Minibinder variants against a Photobacterium DUF2066 domain-containing protein

The target was a DUF2066 domain-containing protein from Photobacterium, possibly a single domain of it.

Target sequence: MKPLKMIPLALGFALSATQAHSAAFGVSLEWKTDDALTVLEGMNDQRSAFSELIKEGIIHDLFVRHSTVDGKQFPIINFVMEADSADQVLKRLEPLPFFKDDVVKISAIRDIGTKWLDKEMIQNTYSLELTWLEPQQNLLVDQILGKDLQKVVNWNAQGVVTSAYLSIQEFDGNLKQPTYSIAVQARDEDHVQEIAQELEAVKTESVSYSIMYLGYKMNI

Starting binder sequence: RIDLILEVLQKMMKKHGLDSSWHAAQNVFFKAMFKPEELTEKEKEVVKEAREELRKIKKEEEENS

Structure prediction before any mutation:
């Protein structure tokens, strides 16, 4: 069985899906250097390079979070980049000052699908990433996904969800397997758990899901 | 060590009579990195002085090695 996620996408994805293999990747960073001067001297060039990627529409979302260095909080970022593959993410980042000079390292790259909702807000943001446990019949998927996407649209209008990404892999035999990722404004992880329980895919035990703190969403 | 950035920022912020908490230093660093247009004139001077202090610290380390 071969996934056909780029061809029979929902109508909302048809225009973008003709550029097959392009997707949004969540990228997480960690500090690698212990050279404080290198950071302060290089930050302007790094900011300029990131600003160009944002201007080109290559970077979709940016979050600032706290990491711990020697027991104290120190800021670092998570971001979302449009790319054909994880290798293209790496190739775009490698020449940038902080990556070229080993100031930061990439701790994770995750294929999160295609962005279909956005909202400008600066608040604590968590990712809620849901992956269907197995491919399922189209009608069952459409029923469950239809309820969930409507709920996500309502949450986006309310400011609960500020970004949403969707990928649907299709298989022979009228089967499909969605993966969806939403950026959720919440007080804490327990609040995100409550929000997740409102999704039909969670109620029907059709998905596994994970929650990750992203940080404060930046308006870009 | 990288958290020295915030320690030096705190020192310069205190010198200028600013809130010099760790959180305030993080905010100045964040502005310098992502939103330099939001830095006040005092905050810009703090960042400049922090950079100069880090250069001094590095030079002293090289002379003592």
């Amino acid at each position: 069985m071969k996934p056909l996620k780029m061809i029979p996408l929902a109508l909302g994805f048809a225009l973008s899906a003709t550029q097959a293999h392009s997707a949004a990747f969540g990228v997480s960073l960690e500090w690698k250097t212990d050279d404080a001067l290198t950071v302060l001297e290089g930050m302007n060039d790094q900011r300029s390079a990131f600003s160009e990627l944002i201007k080109e529409g290559i970077i979709h979302d940016l979050f600032v979070r706290h990491s711990t260095v020697d027991g104290k909080q120190f800021p670092i970022i998570n971001f979302v980049m449009e790319a054909d593959s994880a290798d293209q993410v790496l190739k775009r980042l490698e020449p940038l000052p902080f990556f070229k000079d080993d100031v930061v390292k990439i701790s994770a790259i995750r294929d999160i699908g295609t962005k279909w909702l956005d909202k400008e807000m600066i608040q604590n943001t968590y990712s809620l990433e849901l992956t269907w446990l197995e491919p399922q019949q189209n009608l069952l998927v459409d029923q469950i996904l239809g309820k969930d996407l409507q709920k996500v649209v309502n949450w986006n209008a309310q400011g609960v969800v500020t970004s949403a990404y969707l990928s649907i892999q299709e298989f022979d035999g009228n089967l499909k397997q969605p993966t969806y990722s939403i950026a959720v404004q919440a007080r804490d992880e327990d609040h995100v758990q409550e929000i997740a329980q409102e999704l039909e895919a969670v109620k029907t035990e059709s998905v596994s899901y994970s929650i990750m703190y992203l940080g404060y969403k930046m308006n870009i | 060590r990288i958290d020295l950035i915030l320690e030096v920022l705190q020192k310069m912020m205190k010198k200028h009579g600013l809130d010099s908490s760790w959180h305030a230093a993080q905010n100045v660093f964040f502005k310098a990195m992502f939103k330099p247009e939001e830095l006040t004139e005092k905050e810009k001077e703090v960042v400049k002085e922090a950079r100069e202090e880090l250069r001094k610290i590095k030079k002293e380390e090289e002379e003592n090695s």

All structures and binding outcomes described here were computed rather than measured.

In round 1, the binder bearing I2L was predicted to outperform the starting design. The leucine, in helix 1, lay against target W31, V39, V69 and F74 as the isoleucine had, and its backbone gained a hydrogen bond to the backbone of target D34. Moving the side-chain branch outward may have eased the fit into this hydrophobic patch. This variant became the reference, meaning the best design so far and the base for the next substitutions.

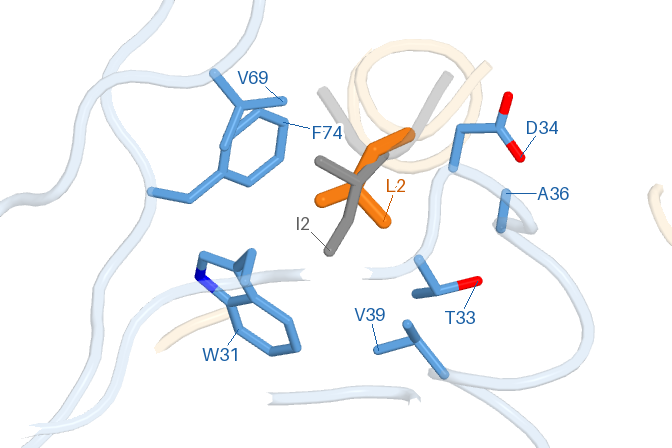
I2L among target W31, D34, V39, V69 and F74, with the old side chain gray, the new one orange and target residues blue. Here and below, any dashes link polar atoms that lie close in one sampled model; the text goes by what most predictions agree on, which may be fewer bonds.

Round 2, M33I: predicted binding deteriorated sharply versus the reference. The methionine in helix 2 had touched target M43 and F98, whereas isoleucine reached only M43. A shorter, branched side chain probably filled this space less well, and a new hydrogen bond from binder K35 to the backbone of target N219 did not compensate.

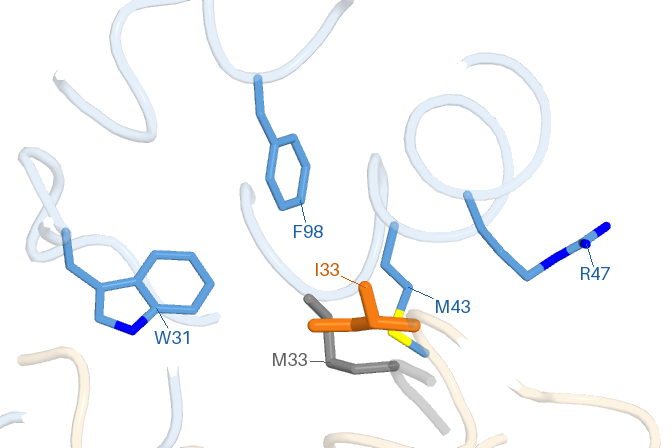
M33I with target W31, M43, R47 and F98.

In round 3, the F34L variant was expected to bind much more weakly than the reference. Leucine exchanged the ring's contact with target I77 for target L62 and M218. Binder Q26 also lost its hydrogen bond to the backbone of target Q73, and binder M33 left target F98. In these surroundings, the smaller residue may have changed how helix 2 sat.

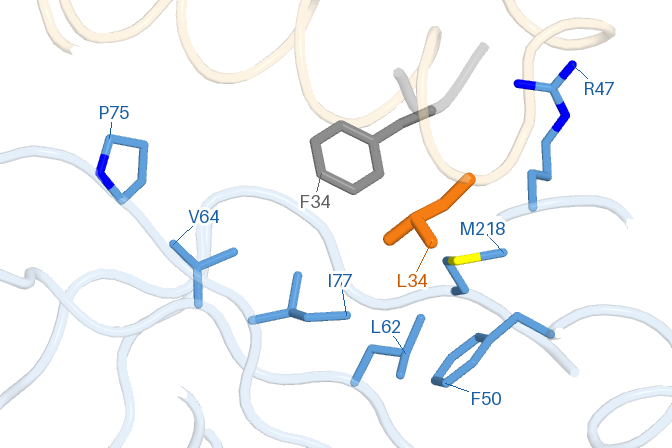
F34L with target L62, V64, I77 and M218.

The round 4 binder, bearing A32I and R51E, outperformed the reference in the predictions, and both substitutions were carried forward. I32 kept the alanine's contact with target M43 and its backbone hydrogen bond to target R47, while extending to target L40. In helix 3, E51 stayed against target E41 but lacked the arginine's hydrogen bond to the backbone of target L40. Added hydrophobic packing was a plausible cause, although neither substitution was tested alone.

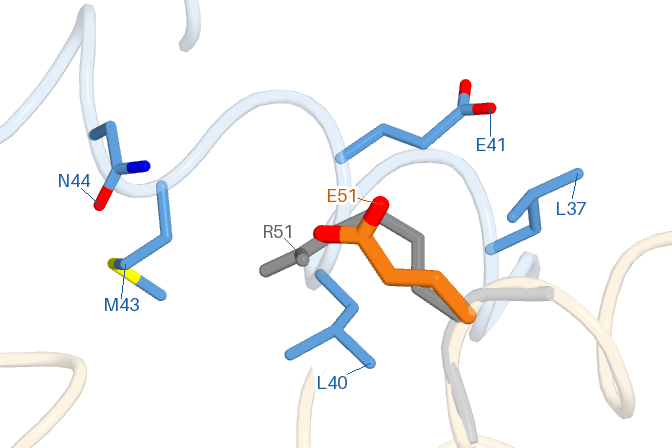
R51E with target L37, L40 and E41.

Round 5, R1P with L2F and I32R: computed binding fell far below that of the reference. Proline rested on target D34, which the arginine had only grazed, and F2 gained target A36 and V39 while leaving T33. R32 formed a hydrogen bond to the backbone of target L40 but gave up target M43 and the bond to R47. Placing a charge among nonpolar residues may have been costly, but its effect could not be separated from the others.

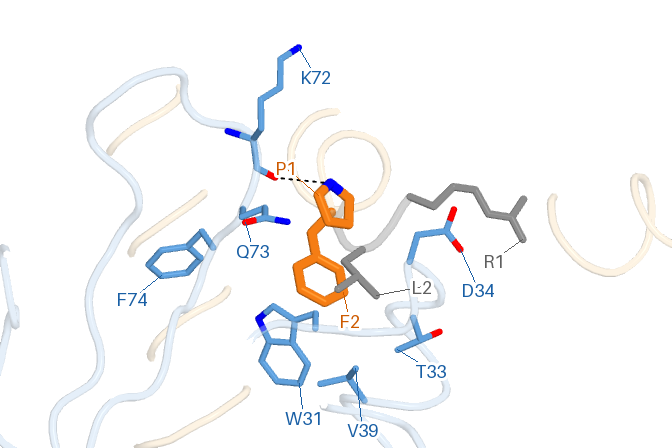
L2F and R1P with target W31, T33, D34, V39 and F74.

In round 6, the D3T variant and the reference were predicted to bind about equally. The aspartate had formed a salt bridge with target K72 while lying near the like-charged target D70, and threonine leaned on target V69 instead. Losing an attraction and a repulsion together may have balanced out. The reference stayed as it was.

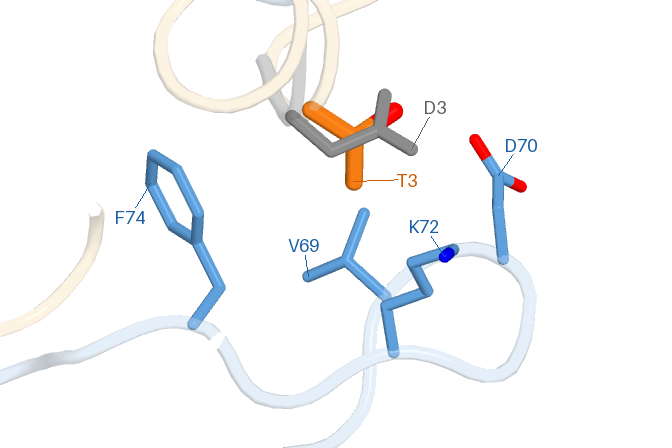
D3T with target V69, D70 and K72.

The binder bearing E51L, in round 7, was computed to perform like the reference and was not adopted. Leucine kept the contact with target E41 and added target L40. Neither the extra nonpolar contact nor the removal of an acid beside another acid appeared to matter much.

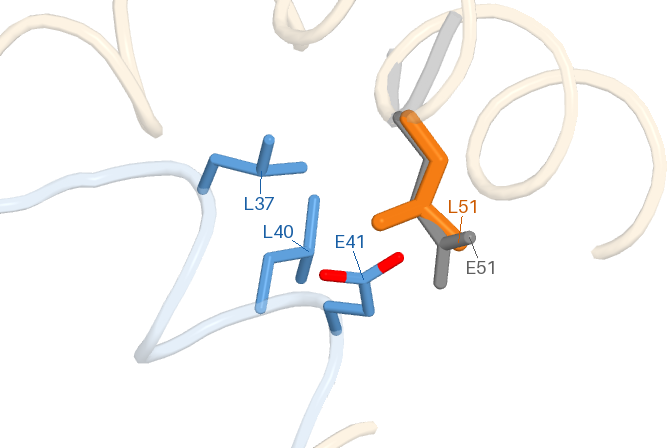
E51L with target L37, L40 and E41.

Round 8, F34D with P36Q: modelled binding deteriorated greatly versus the reference. F34 had rested on target V64 and I77, but aspartate met only target M218. In the following loop, glutamine merely brushed target N44 and R47, where proline had sat against R47. A carboxylate probably suited the hydrophobic surface poorly, though losing the rigid proline could also have contributed.

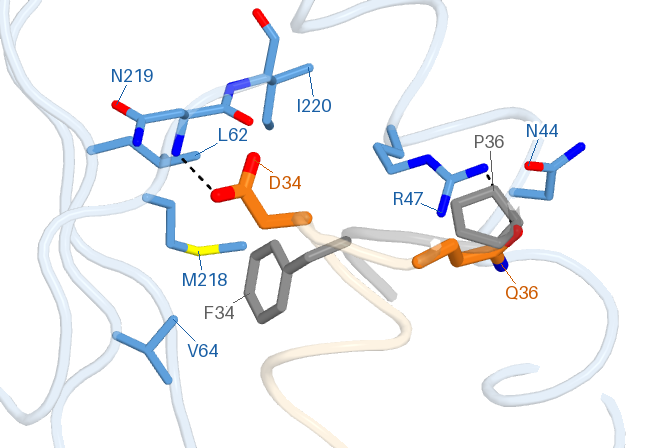
F34D and P36Q with target N44, R47, V64 and M218.

In round 9, the variant combining D3T and E51L was expected to bind about as tightly as the reference. T3 again traded the charged target residues D70 and K72 for V69, and L51 again reached target L40. Substitutions that had been neutral separately were neutral together, so the reference was retained.

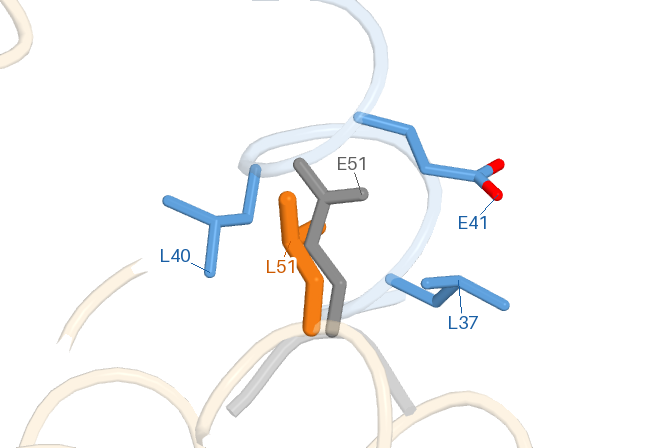
E51L beside target L37, L40 and E41.

The round 10 binder, bearing L2V and A50M, was predicted to underperform the reference by a wide margin. Valine kept the leucine's partners and added target V69. Methionine settled on target L40, which alanine had scarcely reached, while binder I32 lost target L40 and M43. The larger residue at position 50 may have crowded I32 away, but a cost from the valine could not be excluded.

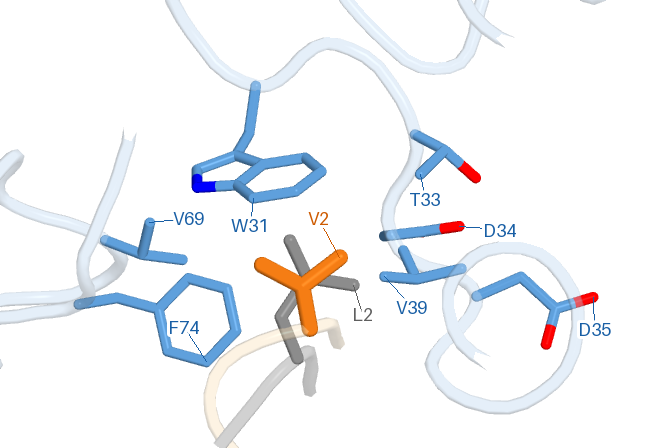
L2V with target W31, T33, D34, V69 and F74.

Round 11, E51Q: predicted binding held steady versus the reference, which kept its glutamate. The neutral amide lay against target L40 instead of E41. Together with the leucine result, this suggested that a negative charge at binder position 51 contributed little.

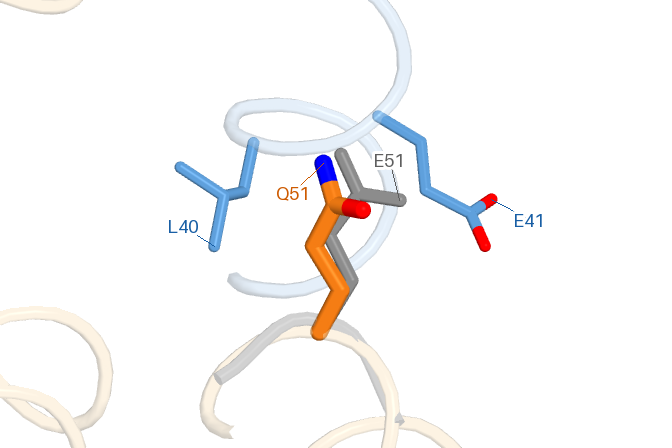
E51Q with target L40 and E41.

In round 12, the A50W variant was computed to bind more weakly than the reference. Unlike the small alanine, tryptophan pressed against target L40 and M43, but binder I32 lost L40 and binder F29 lost M43. As in round 10, bulk at this helix 3 position seemed to compete for surface that helix 2 already covered. New hydrogen bonds elsewhere did not make up the difference.

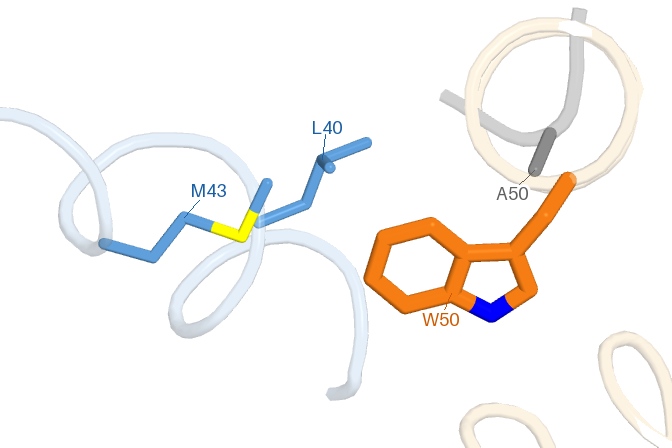
A50W with target L40 and M43.

The binder bearing F29W, in round 13, performed like the reference in the predictions. Tryptophan preserved the phenylalanine's contacts with target M43, F74 and P75 and spread onto V39 and L40. The site apparently had room for a larger aromatic ring without rewarding it, and the binder kept F29.

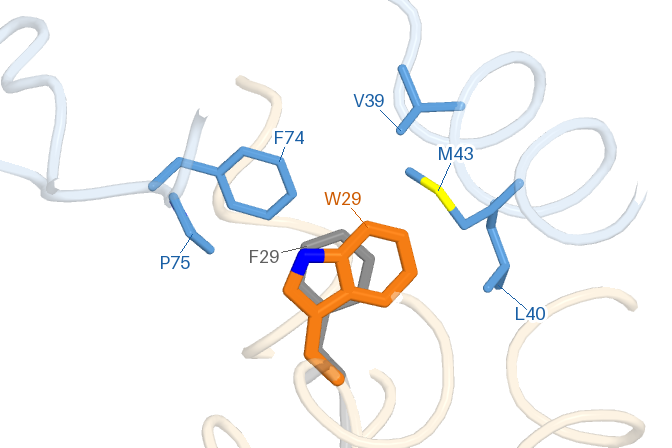
F29W with target V39, L40, M43, F74 and P75.

Round 14, L4H: modelled binding deteriorated versus the reference. Both side chains only skimmed target A36, so direct contacts did not explain the result. Histidine generally favors helices less than leucine does, and binder L54 lost target L40, which left an indirect effect possible.

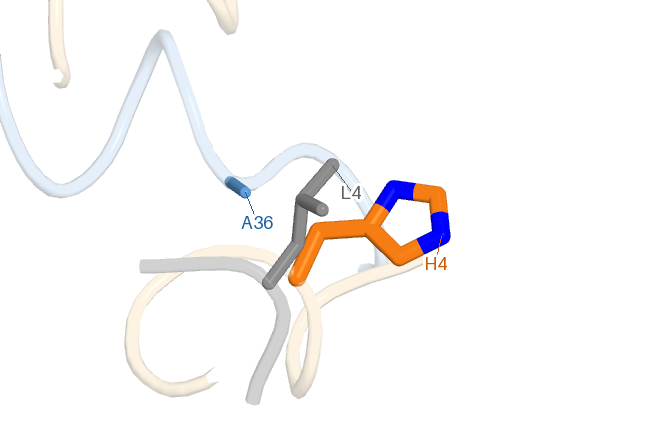
L4H with target A36.

In round 15, the L54F variant was predicted to bind far more weakly than the reference. Phenylalanine met target A36, L37 and L40, just as leucine had, but binder I32 lost target L40 and binder E51 lost target E41. The bulkier ring may have disturbed the packing around it.

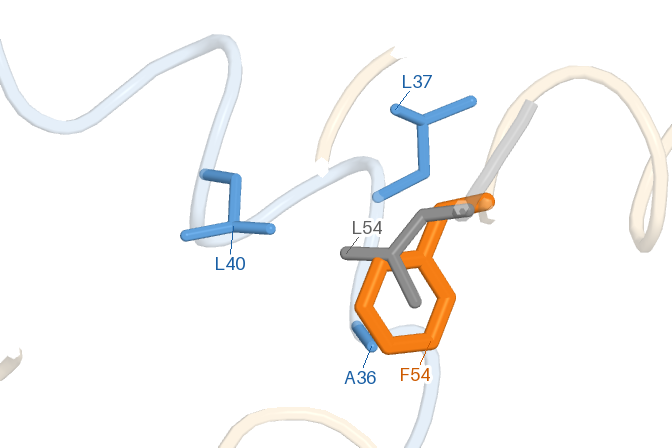
L54F with target A36, L37 and L40.

The round 16 binder, bearing D3T, F30V and F34L, was predicted to outperform the reference and replaced it. T3 again lay on target V69. V30 kept target V64 and exchanged M218 for P75, while L34 left target V64, held I77 and gained L62 and M218. Hydrogen bonds also formed from binder W22 to the backbone of target Q73 and from binder Q26 to target H66.

Alone, D3T had been neutral, and F34L had been very unfavorable in an earlier reference, where it lost target I77. A smaller residue at position 30, one helical turn away, may have let the leucine settle differently. F30V was never tested alone, however, and A32I and R51E had also entered since round 3.

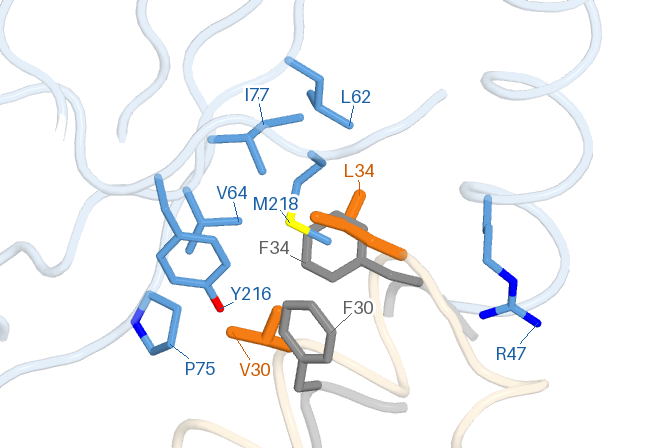
F34L and F30V with target L62, V64, P75, I77 and M218.

The round 16 variant was the best overall, carrying I2L, D3T, F30V, A32I, F34L and R51E. Its predicted binding was far better than that of the starting design, and its interface was modelled with confidence.

Final binder sequence: RLTLILEVLQKMMKKHGLDSSWHAAQNVFVKIMLKPEELTEKEKEVVKEAEEELRKIKKEEEENS

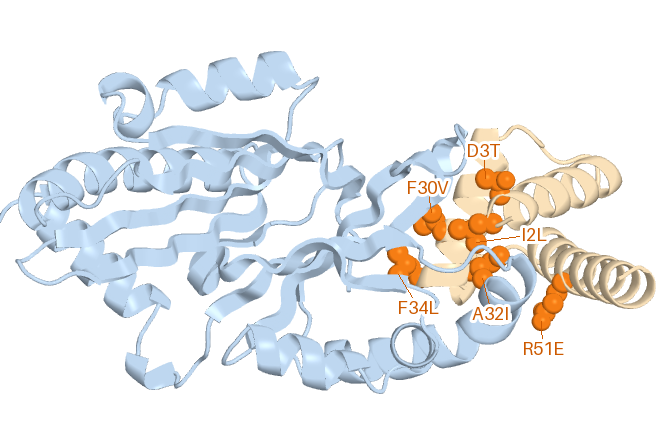
The final complex, with the target pale blue, the binder pale orange and side chains that differ from the start as orange spheres.

Overall, the predictions favored nonpolar side chains sized to fit with their neighbors. In helix 1, that meant leucine at binder position 2 against target W31, V39, V69 and F74. Helix 2 did best with an aromatic ring at 29 over target F74 and P75, isoleucine at 32 on target L40 and M43, and methionine at 33 beside target M43. Valine at 30 together with leucine at 34 suited the surface around target L62, V64, I77 and M218. In helix 3, a small residue at 50 and leucine at 54 were preferred near target L40.

The best design also had hydrogen bonds from binder W22 and Q26 to target Q73 and H66, and salt bridges from binder E7, R55 and K58 to target K72, E41 and D35, respectively, though none of these binder positions was varied. Binder positions 3 and 51 tolerated the loss of their negative charge. The predictions disfavored added bulk at 50 or 54, isoleucine at 33, histidine at 4 and leucine at 34 introduced alone, as well as the combinations that placed a charge at 32 or 34.